# Side-chain changes in a minibinder against a YokE-like PH domain-containing protein

The target is a YokE-like PH domain-containing protein from Bacillales.

Target sequence: MNELQVFSELHKFLNSLGPMEFTLAPKSLTLGYKPIRFAGRRQKFATLYGEKRYNCLILHVDQGNQESKKGKMTQKEIQQLLHFDIQEIRGFTLKKNEVYIPFEVIDTKEKIEDLKDFVQEQYMIFIKR

Starting minibinder: FSEEDVETVRVVEDIEIDGVRITVDFIPPASQVDTPAKRAEVKRQLTIKLIAELPHPDKNGGMTIEDAAAELGIEILDVKIHN

This is the structural model for those sequences.
């Protein structure tokens, strides 16, 4: 799969998780996804980051708590699942409350289905908050 | 020199999304497409914008491709979706 195919597949998948608001930021080529909840302020769950420097799916874990270590724990899980090391393939600073999945590591149908299962599990955790 | 100082050129690109062929007819600043690499990047950016717009019945939270392109100084003339 190429990166634009991955981008398209993930856009469709994220919208399929449940009621979802998404917003395109045209200059940064990003799509932010906020689950629509019964009450409370909507918070971002995921970002598809299309700028070449990033080219990642980002999951927002514990948004608003930049000292949270949940992102680091979840990052280790996805790196084991998809067999990659984010620091070997990206040079940017990682936030502790975010998970980074580069589009290029999702190069087979098996890997994108594994990613979808992982993201669905994270979505269920997110909406229970 | 204001926005009328910007030299533009008409471009047509064929874009494929999920097996669907889409023809985009647009007017970017000439400086954005004056090399093959720059033209490929504009095509990539328009593809991402089209993925965000298509095919969603309600365009949730949506900036249109015309609005998104305008942020880059690009005027969309037509978007044709082929069977």
């Amino acid at each position: 799969m190429n990166e634009l195919q991955v981008f398209s597949e993930l856009h469709k998948f994220l919208n399929s998780l449940g009621p979802m608001e998404f917003t395109l930021a045209p200059k940064s080529l990003t799509l932010g996804y906020k689950p629509i909840r019964f009450a409370g302020r909507r918070q971002k769950f995921a970002t598809l980051y299309g700028e070449k420097r990033y080219n990642c799916l980002i999951l927002h874990v514990d948004q608003g708590n930049q000292e949270s270590k949940k992102g680091k724990m979840t990052q280790k899980e996805i790196q084991q699942l998809l067999h990659f090391d984010i620091q070997e393939i990206r040079g940017f600073t990682l936030k502790k409350n975010e998970v980074y999945i580069p589009f290029e590591v999702i190069d087979t149908k098996e890997k994108i289905e594994d990613l979808k299962d992982f993201v669905q599990e994270q979505y269920m955790i997110f909406i229970k908050r | 020199f204001s926005e009328e100082d910007v030299e533009t050129v008409r471009v047509v690109e064929d874009i494929e999304i999920d097996g669907v062929r889409i023809t985009v007819d647009f007017i970017p600043p000439a400086s954005q497409v004056d090399t093959p690499a720059k033209r490929a990047e504009v095509k990539r950016q328009l593809t991402i914008k089209l993925i965000a717009e298509l095919p969603h019945p309600d365009k949730n939270g949506g900036m249109t491709i015309e609005d998104a392109a305008a942020e880059l100084g690009i005027e969309i003339l037509d978007v044709k979706i082929h069977n």

All structures here are predicted, and each binding outcome is computed from them rather than measured.

## Round 1: Q45→L

What happens when Q45, in the binder's first helix, becomes leucine?

Prediction: Computed binding goes down, and the starting design remains the current lead. Q45 rests against target L29. Leucine might seem a natural partner there, but the variant cannot be placed reliably on the target, so no contacts explain the loss.

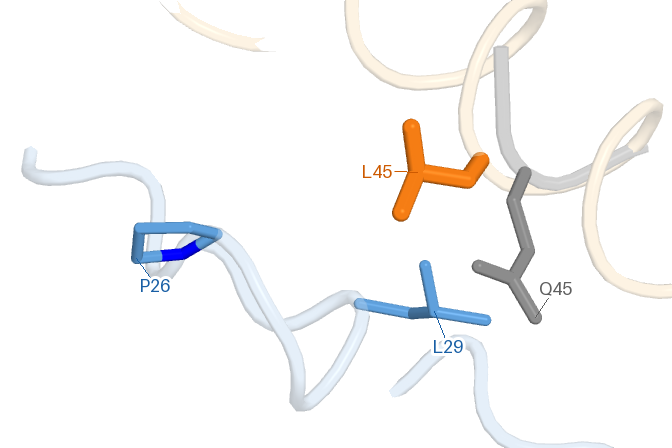
Q45→L near target P26 and L29, with the old side chain in gray, the new one in orange and target residues in blue. Throughout, dashed lines are the polar contacts of just the one model drawn; the discussion ignores those that don't recur across predictions.

## Round 2: D18→P

How does the binder fare with proline replacing its loop residue D18?

Prediction: It comes out far behind in the prediction. D18 forms a hydrogen bond with target S8 and a salt bridge with target K12. Proline's side chain can make neither, and its ring restricts the backbone. Either effect could explain why the variant has no dependable bound model.

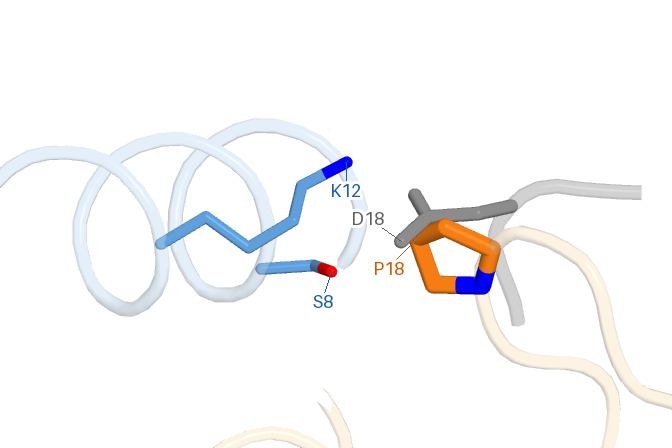
D18→P laid onto the earlier design's pose, with target S8 and K12.

## Round 3: H56→Y

What does tyrosine do in place of H56, in another binder loop?

Prediction: The predicted effect is strongly positive, and this variant becomes the current lead. Histidine lies against target N15 and F22. Tyrosine keeps both and also reaches target H11, which gains a hydrogen bond to the backbone of binder A52. The larger ring probably fills the space between the target's helix and strand more completely.

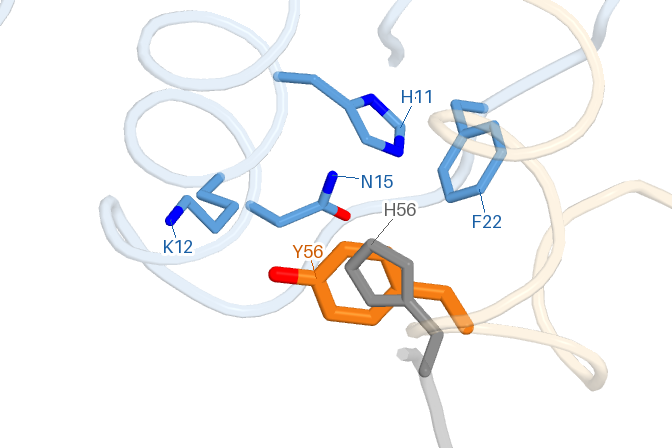
H56→Y with target H11, K12, N15 and F22.

## Round 4: I51→S

What if I51, in the binder's first helix, becomes serine?

Prediction: Computed binding drops steeply. I51 sits against F7, S8 and H11 on the target's helix, whereas the serine variant finds no convincing position. A small polar side chain presumably cannot replace isoleucine's nonpolar bulk beside those rings.

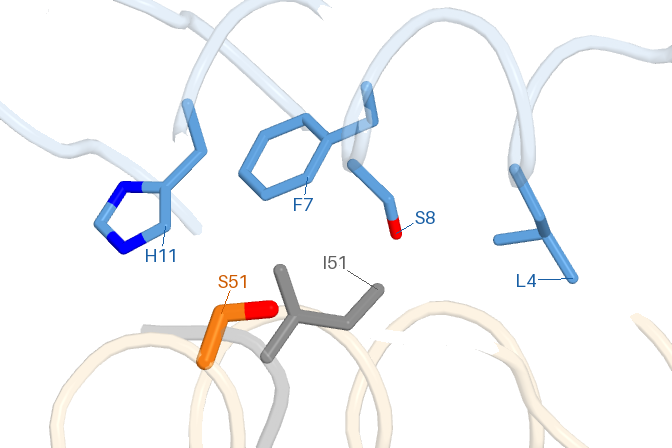
I51→S with target L4, F7, S8 and H11.

## Round 5: K59→E

How does reversing the charge of binder loop residue K59 play out?

Prediction: The variant underperforms badly in silico. In the current lead, K59 leans on target F22. With glutamate the bound arrangement is uncertain, so any reason is tentative, but the new negative charge may be repelled by nearby target E21.

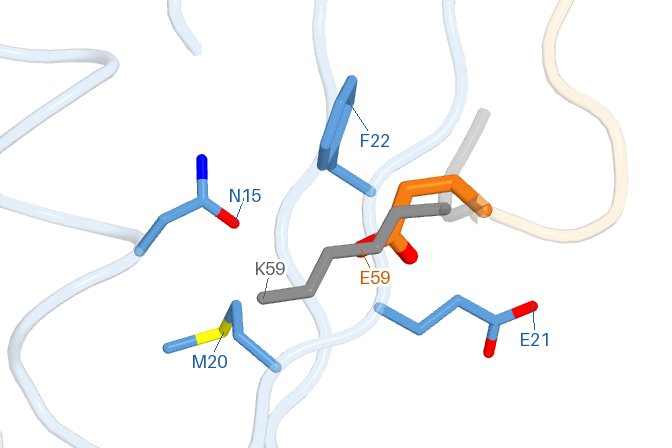
K59→E with target N15, M20, E21 and F22.

## Round 6: R44→E

What follows when glutamate replaces R44 in the binder's first helix?

Prediction: The result is a poorer predicted binder. Arginine touches target L4 and K52 and hydrogen-bonds to target N55 and the backbone of G50. Glutamate gains a salt bridge with K52 but loses the other partners, and among shifts elsewhere, binder Y56 leaves target F22. A favorable charge pair apparently does not repay the loss of arginine's reach.

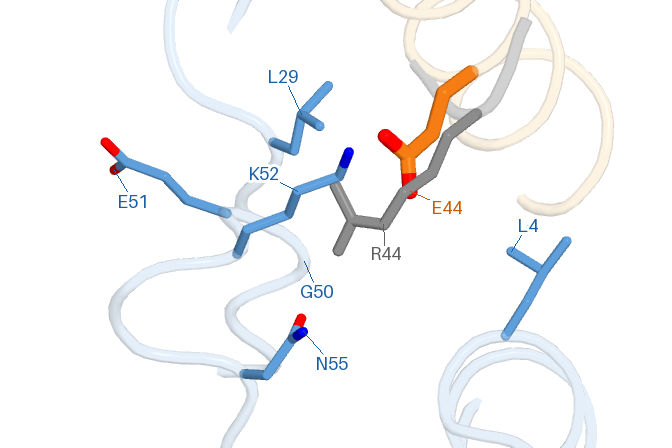
R44→E with target L4, L29, G50, E51, K52 and N55.

## Round 7: L72→R

What is the effect of arginine at L72, in the binder's second helix?

Prediction: Computed binding is about the same, and the change is not kept. Leucine contacts target K27. Arginine retains that contact, adding a hydrogen bond to the K27 backbone and a salt bridge with target E51. These may be worth little because water competes for the same groups.

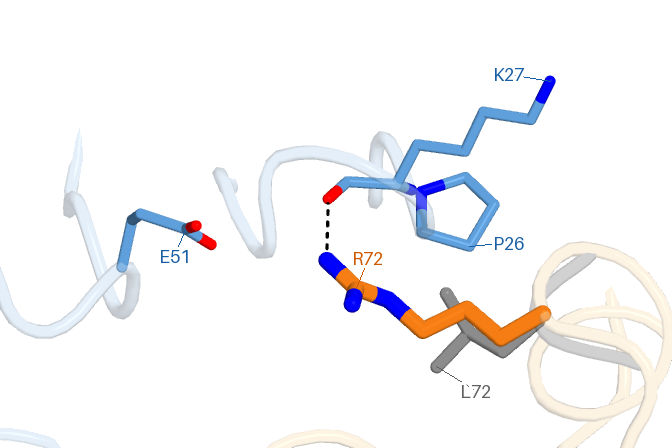
L72→R with target P26, K27 and E51.

## Round 8: I48→F

How does phenylalanine compare with I48 in the binder's first helix?

Prediction: It comes out behind in the prediction. Isoleucine nestles among target L4, F7, L29 and G50. Phenylalanine keeps these and reaches target E3, which also forms a salt bridge with binder R44. However, R44 loses target L4, and binder I51 loses target H11. The ring may be too bulky to let its neighbors sit closely.

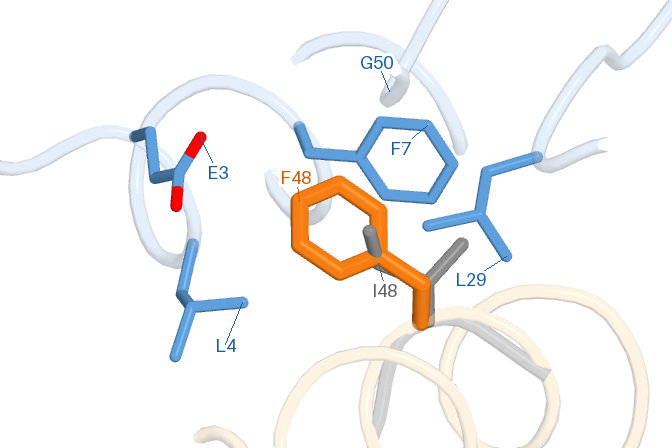
I48→F with target E3, L4, F7, L29 and G50.

## Round 9: N60→L

What comes of exchanging binder loop residue N60 for leucine?

Prediction: The predicted effect is negative. Both side chains touch target F22, but only asparagine hydrogen-bonds to the backbone of target L24. Since the two are similar in size, that missing bond is the likely cause.

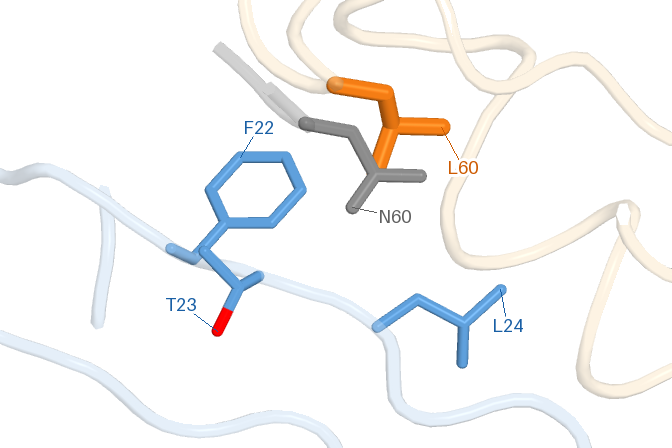
N60→L with target F22, T23 and L24.

## Round 10: E53→L

What happens when E53, in the binder's first helix, becomes leucine?

Prediction: Computed binding goes up sharply, and the change joins H56→Y in the current lead. Glutamate has no consistent target contact, while leucine settles against target L24. Hydrogen bonds also appear from binder K49 to the backbone of target S28, and from binder K59 to target N15 and the backbone of M20. Replacing a charge with a nonpolar group beside L24 plausibly helps the surrounding surface seat better.

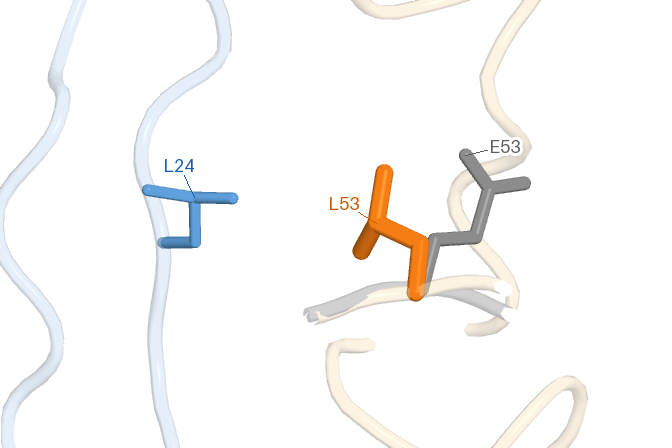
E53→L with target L24.

## Round 11: K49→A

How does the design respond when K49, in the binder's first helix, is trimmed to alanine?

Prediction: It finishes roughly level in silico, and the current lead keeps lysine. The hydrogen bonds to the backbone of target P26 and S28 disappear, and alanine only grazes target L24. Other contacts shift both ways, with binder A68 and L72 now resting on target P26. Either the lysine's bonds add little or the new packing offsets their loss.

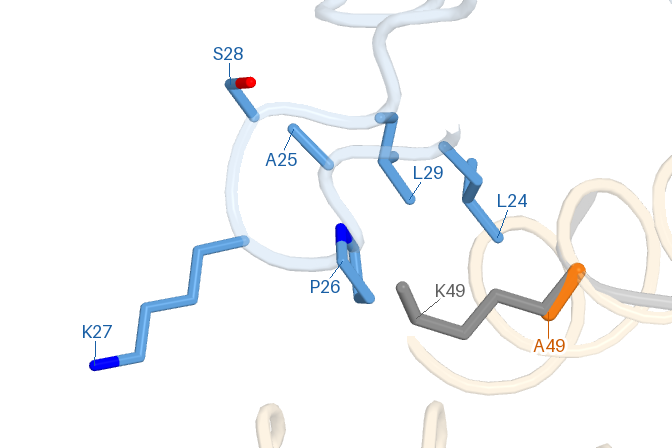
K49→A with the target loop from L24 to L29.

## Round 12: A68→V

What does valine do in place of A68 in the binder's second helix?

Prediction: It makes a much poorer predicted binder. Alanine just brushes target P26, and valine holds no lasting target contact. Among other shifts, binder K59 loses its hydrogen bonds to target N15 and M20. The local contacts do not explain so large a drop, though valine, branched and less suited to helices, may disturb the binder's own packing.

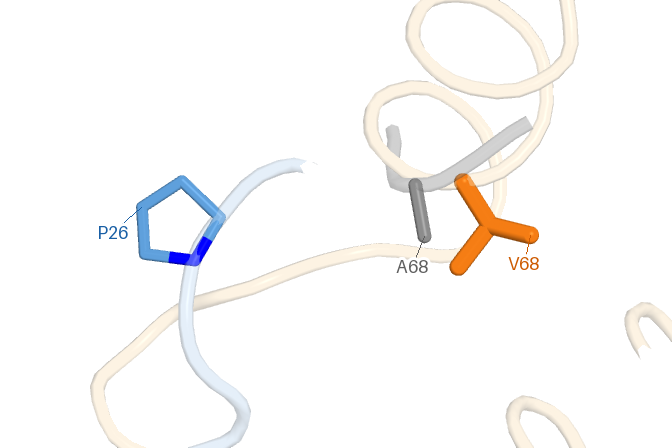
A68→V with target P26.

## Round 13: L72→P

What if proline replaces L72 in the binder's second helix?

Prediction: Computed binding hardly moves, so leucine stays. Proline gives up the contact with target K27, as does binder E71, while binder K49 trades its hydrogen bonds for packing against target P26 and L29. Proline often disrupts helices, so its tolerance suggests that little depends on this spot.

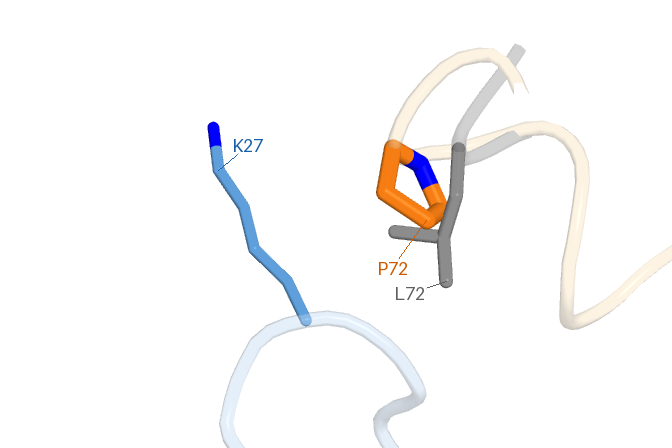
L72→P with target K27.

## Round 14: K59→R

How does arginine compare with lysine at binder loop position 59?

Prediction: The two are about even in the prediction, and the current lead is unchanged. Each lies against target F22 and hydrogen-bonds to target N15 and the backbone of M20. Together with the glutamate result, this suggests a preference for a long, positively charged hydrogen-bond donor.

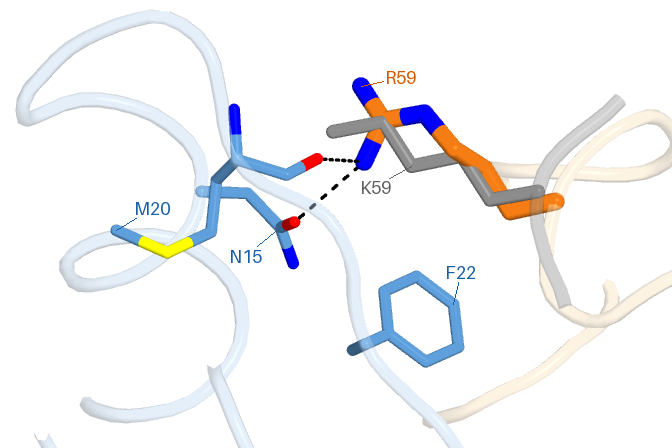
K59→R with target N15, M20 and F22.

## Round 15: L72→A

What follows from shortening L72, in the binder's second helix, to alanine?

Prediction: The predicted effect is neutral, and the change is set aside. The contact with target K27 goes, binder A68 meets target P26, and binder K49 again exchanges hydrogen bonds for packing. With arginine, proline and alanine all comparable to leucine, this side chain appears to contribute little.

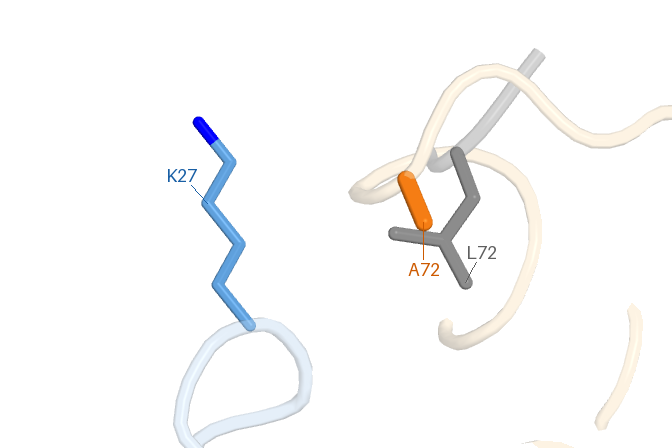
L72→A with target K27.

## Round 16: E71→D

How does the binder fare with aspartate for E71 in its second helix?

Prediction: It performs much like the current lead in silico, and glutamate is retained. E71 spans target P26 and K27, while the shorter aspartate reaches only K27. Binder K49 and M63 also lose interactions with target P26, and binder L72 with target K27. This part of the target's loop seems forgiving.

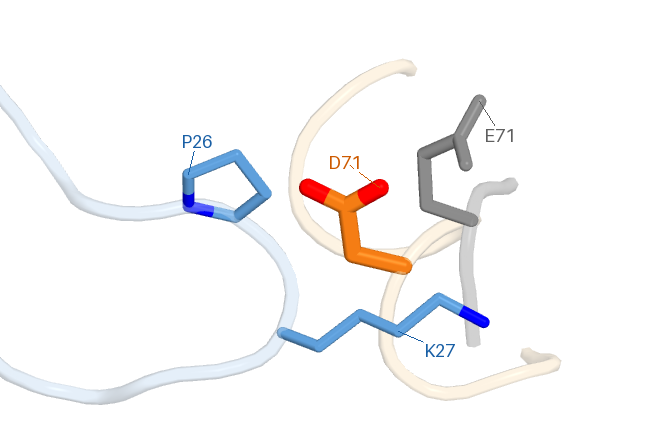
E71→D with target P26 and K27.

## Round 17: I17→T

What is the effect of threonine at I17, in the binder's first strand?

Prediction: Computed binding goes down. Either residue only skims target S8, and the contacts lost elsewhere, at target P26 and K27, also vanish without penalty in E71→D. The interface therefore does not explain the result. Isoleucine may instead support the binder's fold next to D18.

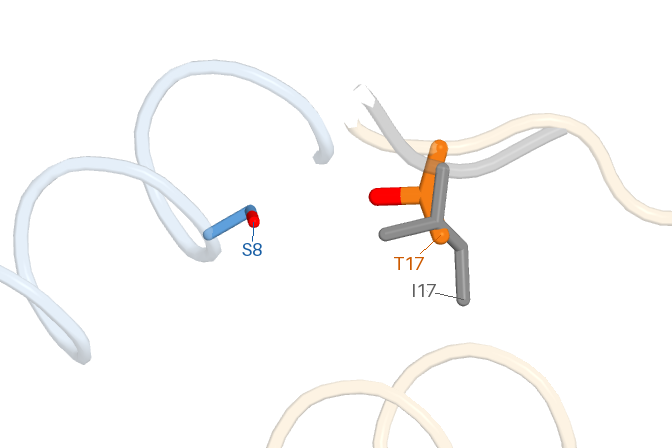
I17→T with target S8.

## Round 18: Y56→F

What happens when binder loop residue Y56 becomes phenylalanine?

Prediction: Predicted binding is essentially unchanged, and tyrosine stays. Both rings contact target H11, N15 and F22. The advantage over histidine thus seems to come from the six-membered ring, with little owed to the hydroxyl.

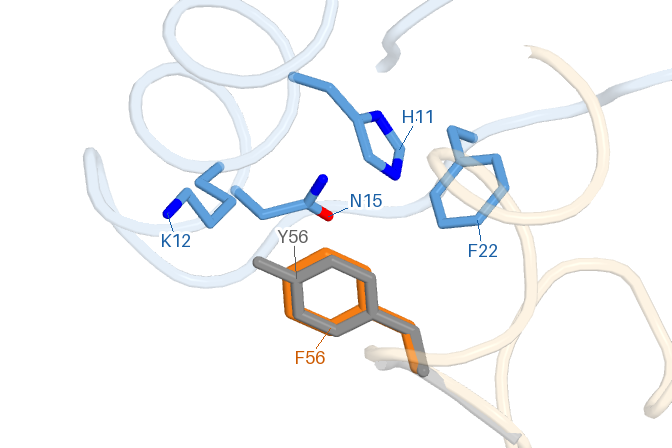
Y56→F with target H11, K12, N15 and F22.

## Round 19: T47→M

What does methionine do in place of T47 in the binder's first helix?

Prediction: The variant underperforms in silico and is not kept. Both residues touch target L4, but other contacts rearrange. Notably, binder D18 loses its hydrogen bond to target S8 while gaining packing against target K12. The longer side chain may nudge the binder out of position along the target's helix.

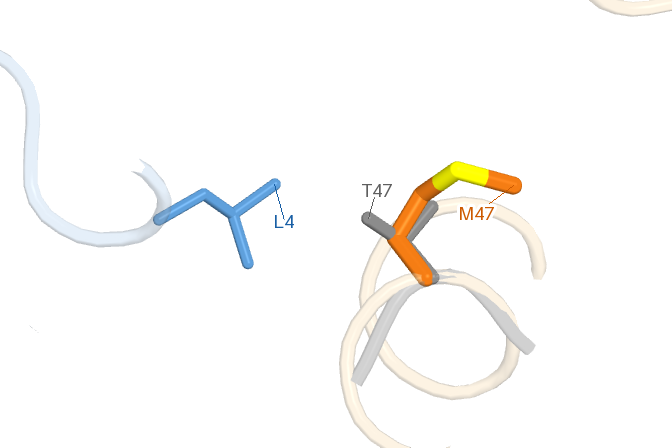
T47→M with target L4.

## What does this target want from a binder?

The best design overall carries H56→Y/E53→L and comes out far ahead of the start in the prediction.

Final sequence: FSEEDVETVRVVEDIEIDGVRITVDFIPPASQVDTPAKRAEVKRQLTIKLIALLPYPDKNGGMTIEDAAAELGIEILDVKIHN

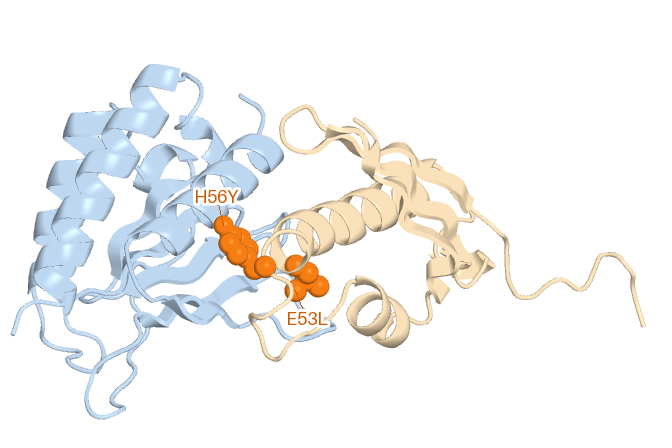
The final complex, with the target in pale blue, the binder in pale orange and the changed side chains L53 and Y56 as orange spheres.

The predictions favor a closely fitted nonpolar face on the binder's first helix: isoleucine at 48 against target L4, F7 and L29, isoleucine at 51 against target F7, S8 and H11, and leucine at 53 against target L24. In the following loop, they favor tyrosine or phenylalanine at 56 to span target H11, N15 and F22.

Around that core, they favor polar side chains that reach specific partners, often in the target's backbone. Binder D18 pairs with target S8 and K12, binder R44 with target G50, and binder N60 with target L24. Lysine or arginine at binder position 59 serves target N15 and M20.

Predicted binding suffers with the larger side chains tried at binder positions 47, 48 and 68, with glutamate at 44 or 59, and with proline at 18, serine at 51 or threonine at 17. Added hydrophobicity depends on location, since leucine is favored at 53 but disfavored at 45 and 60. Binder positions 49, 71 and 72 tolerate the changes tried, and extra polar contacts from 72 bring no predicted gain.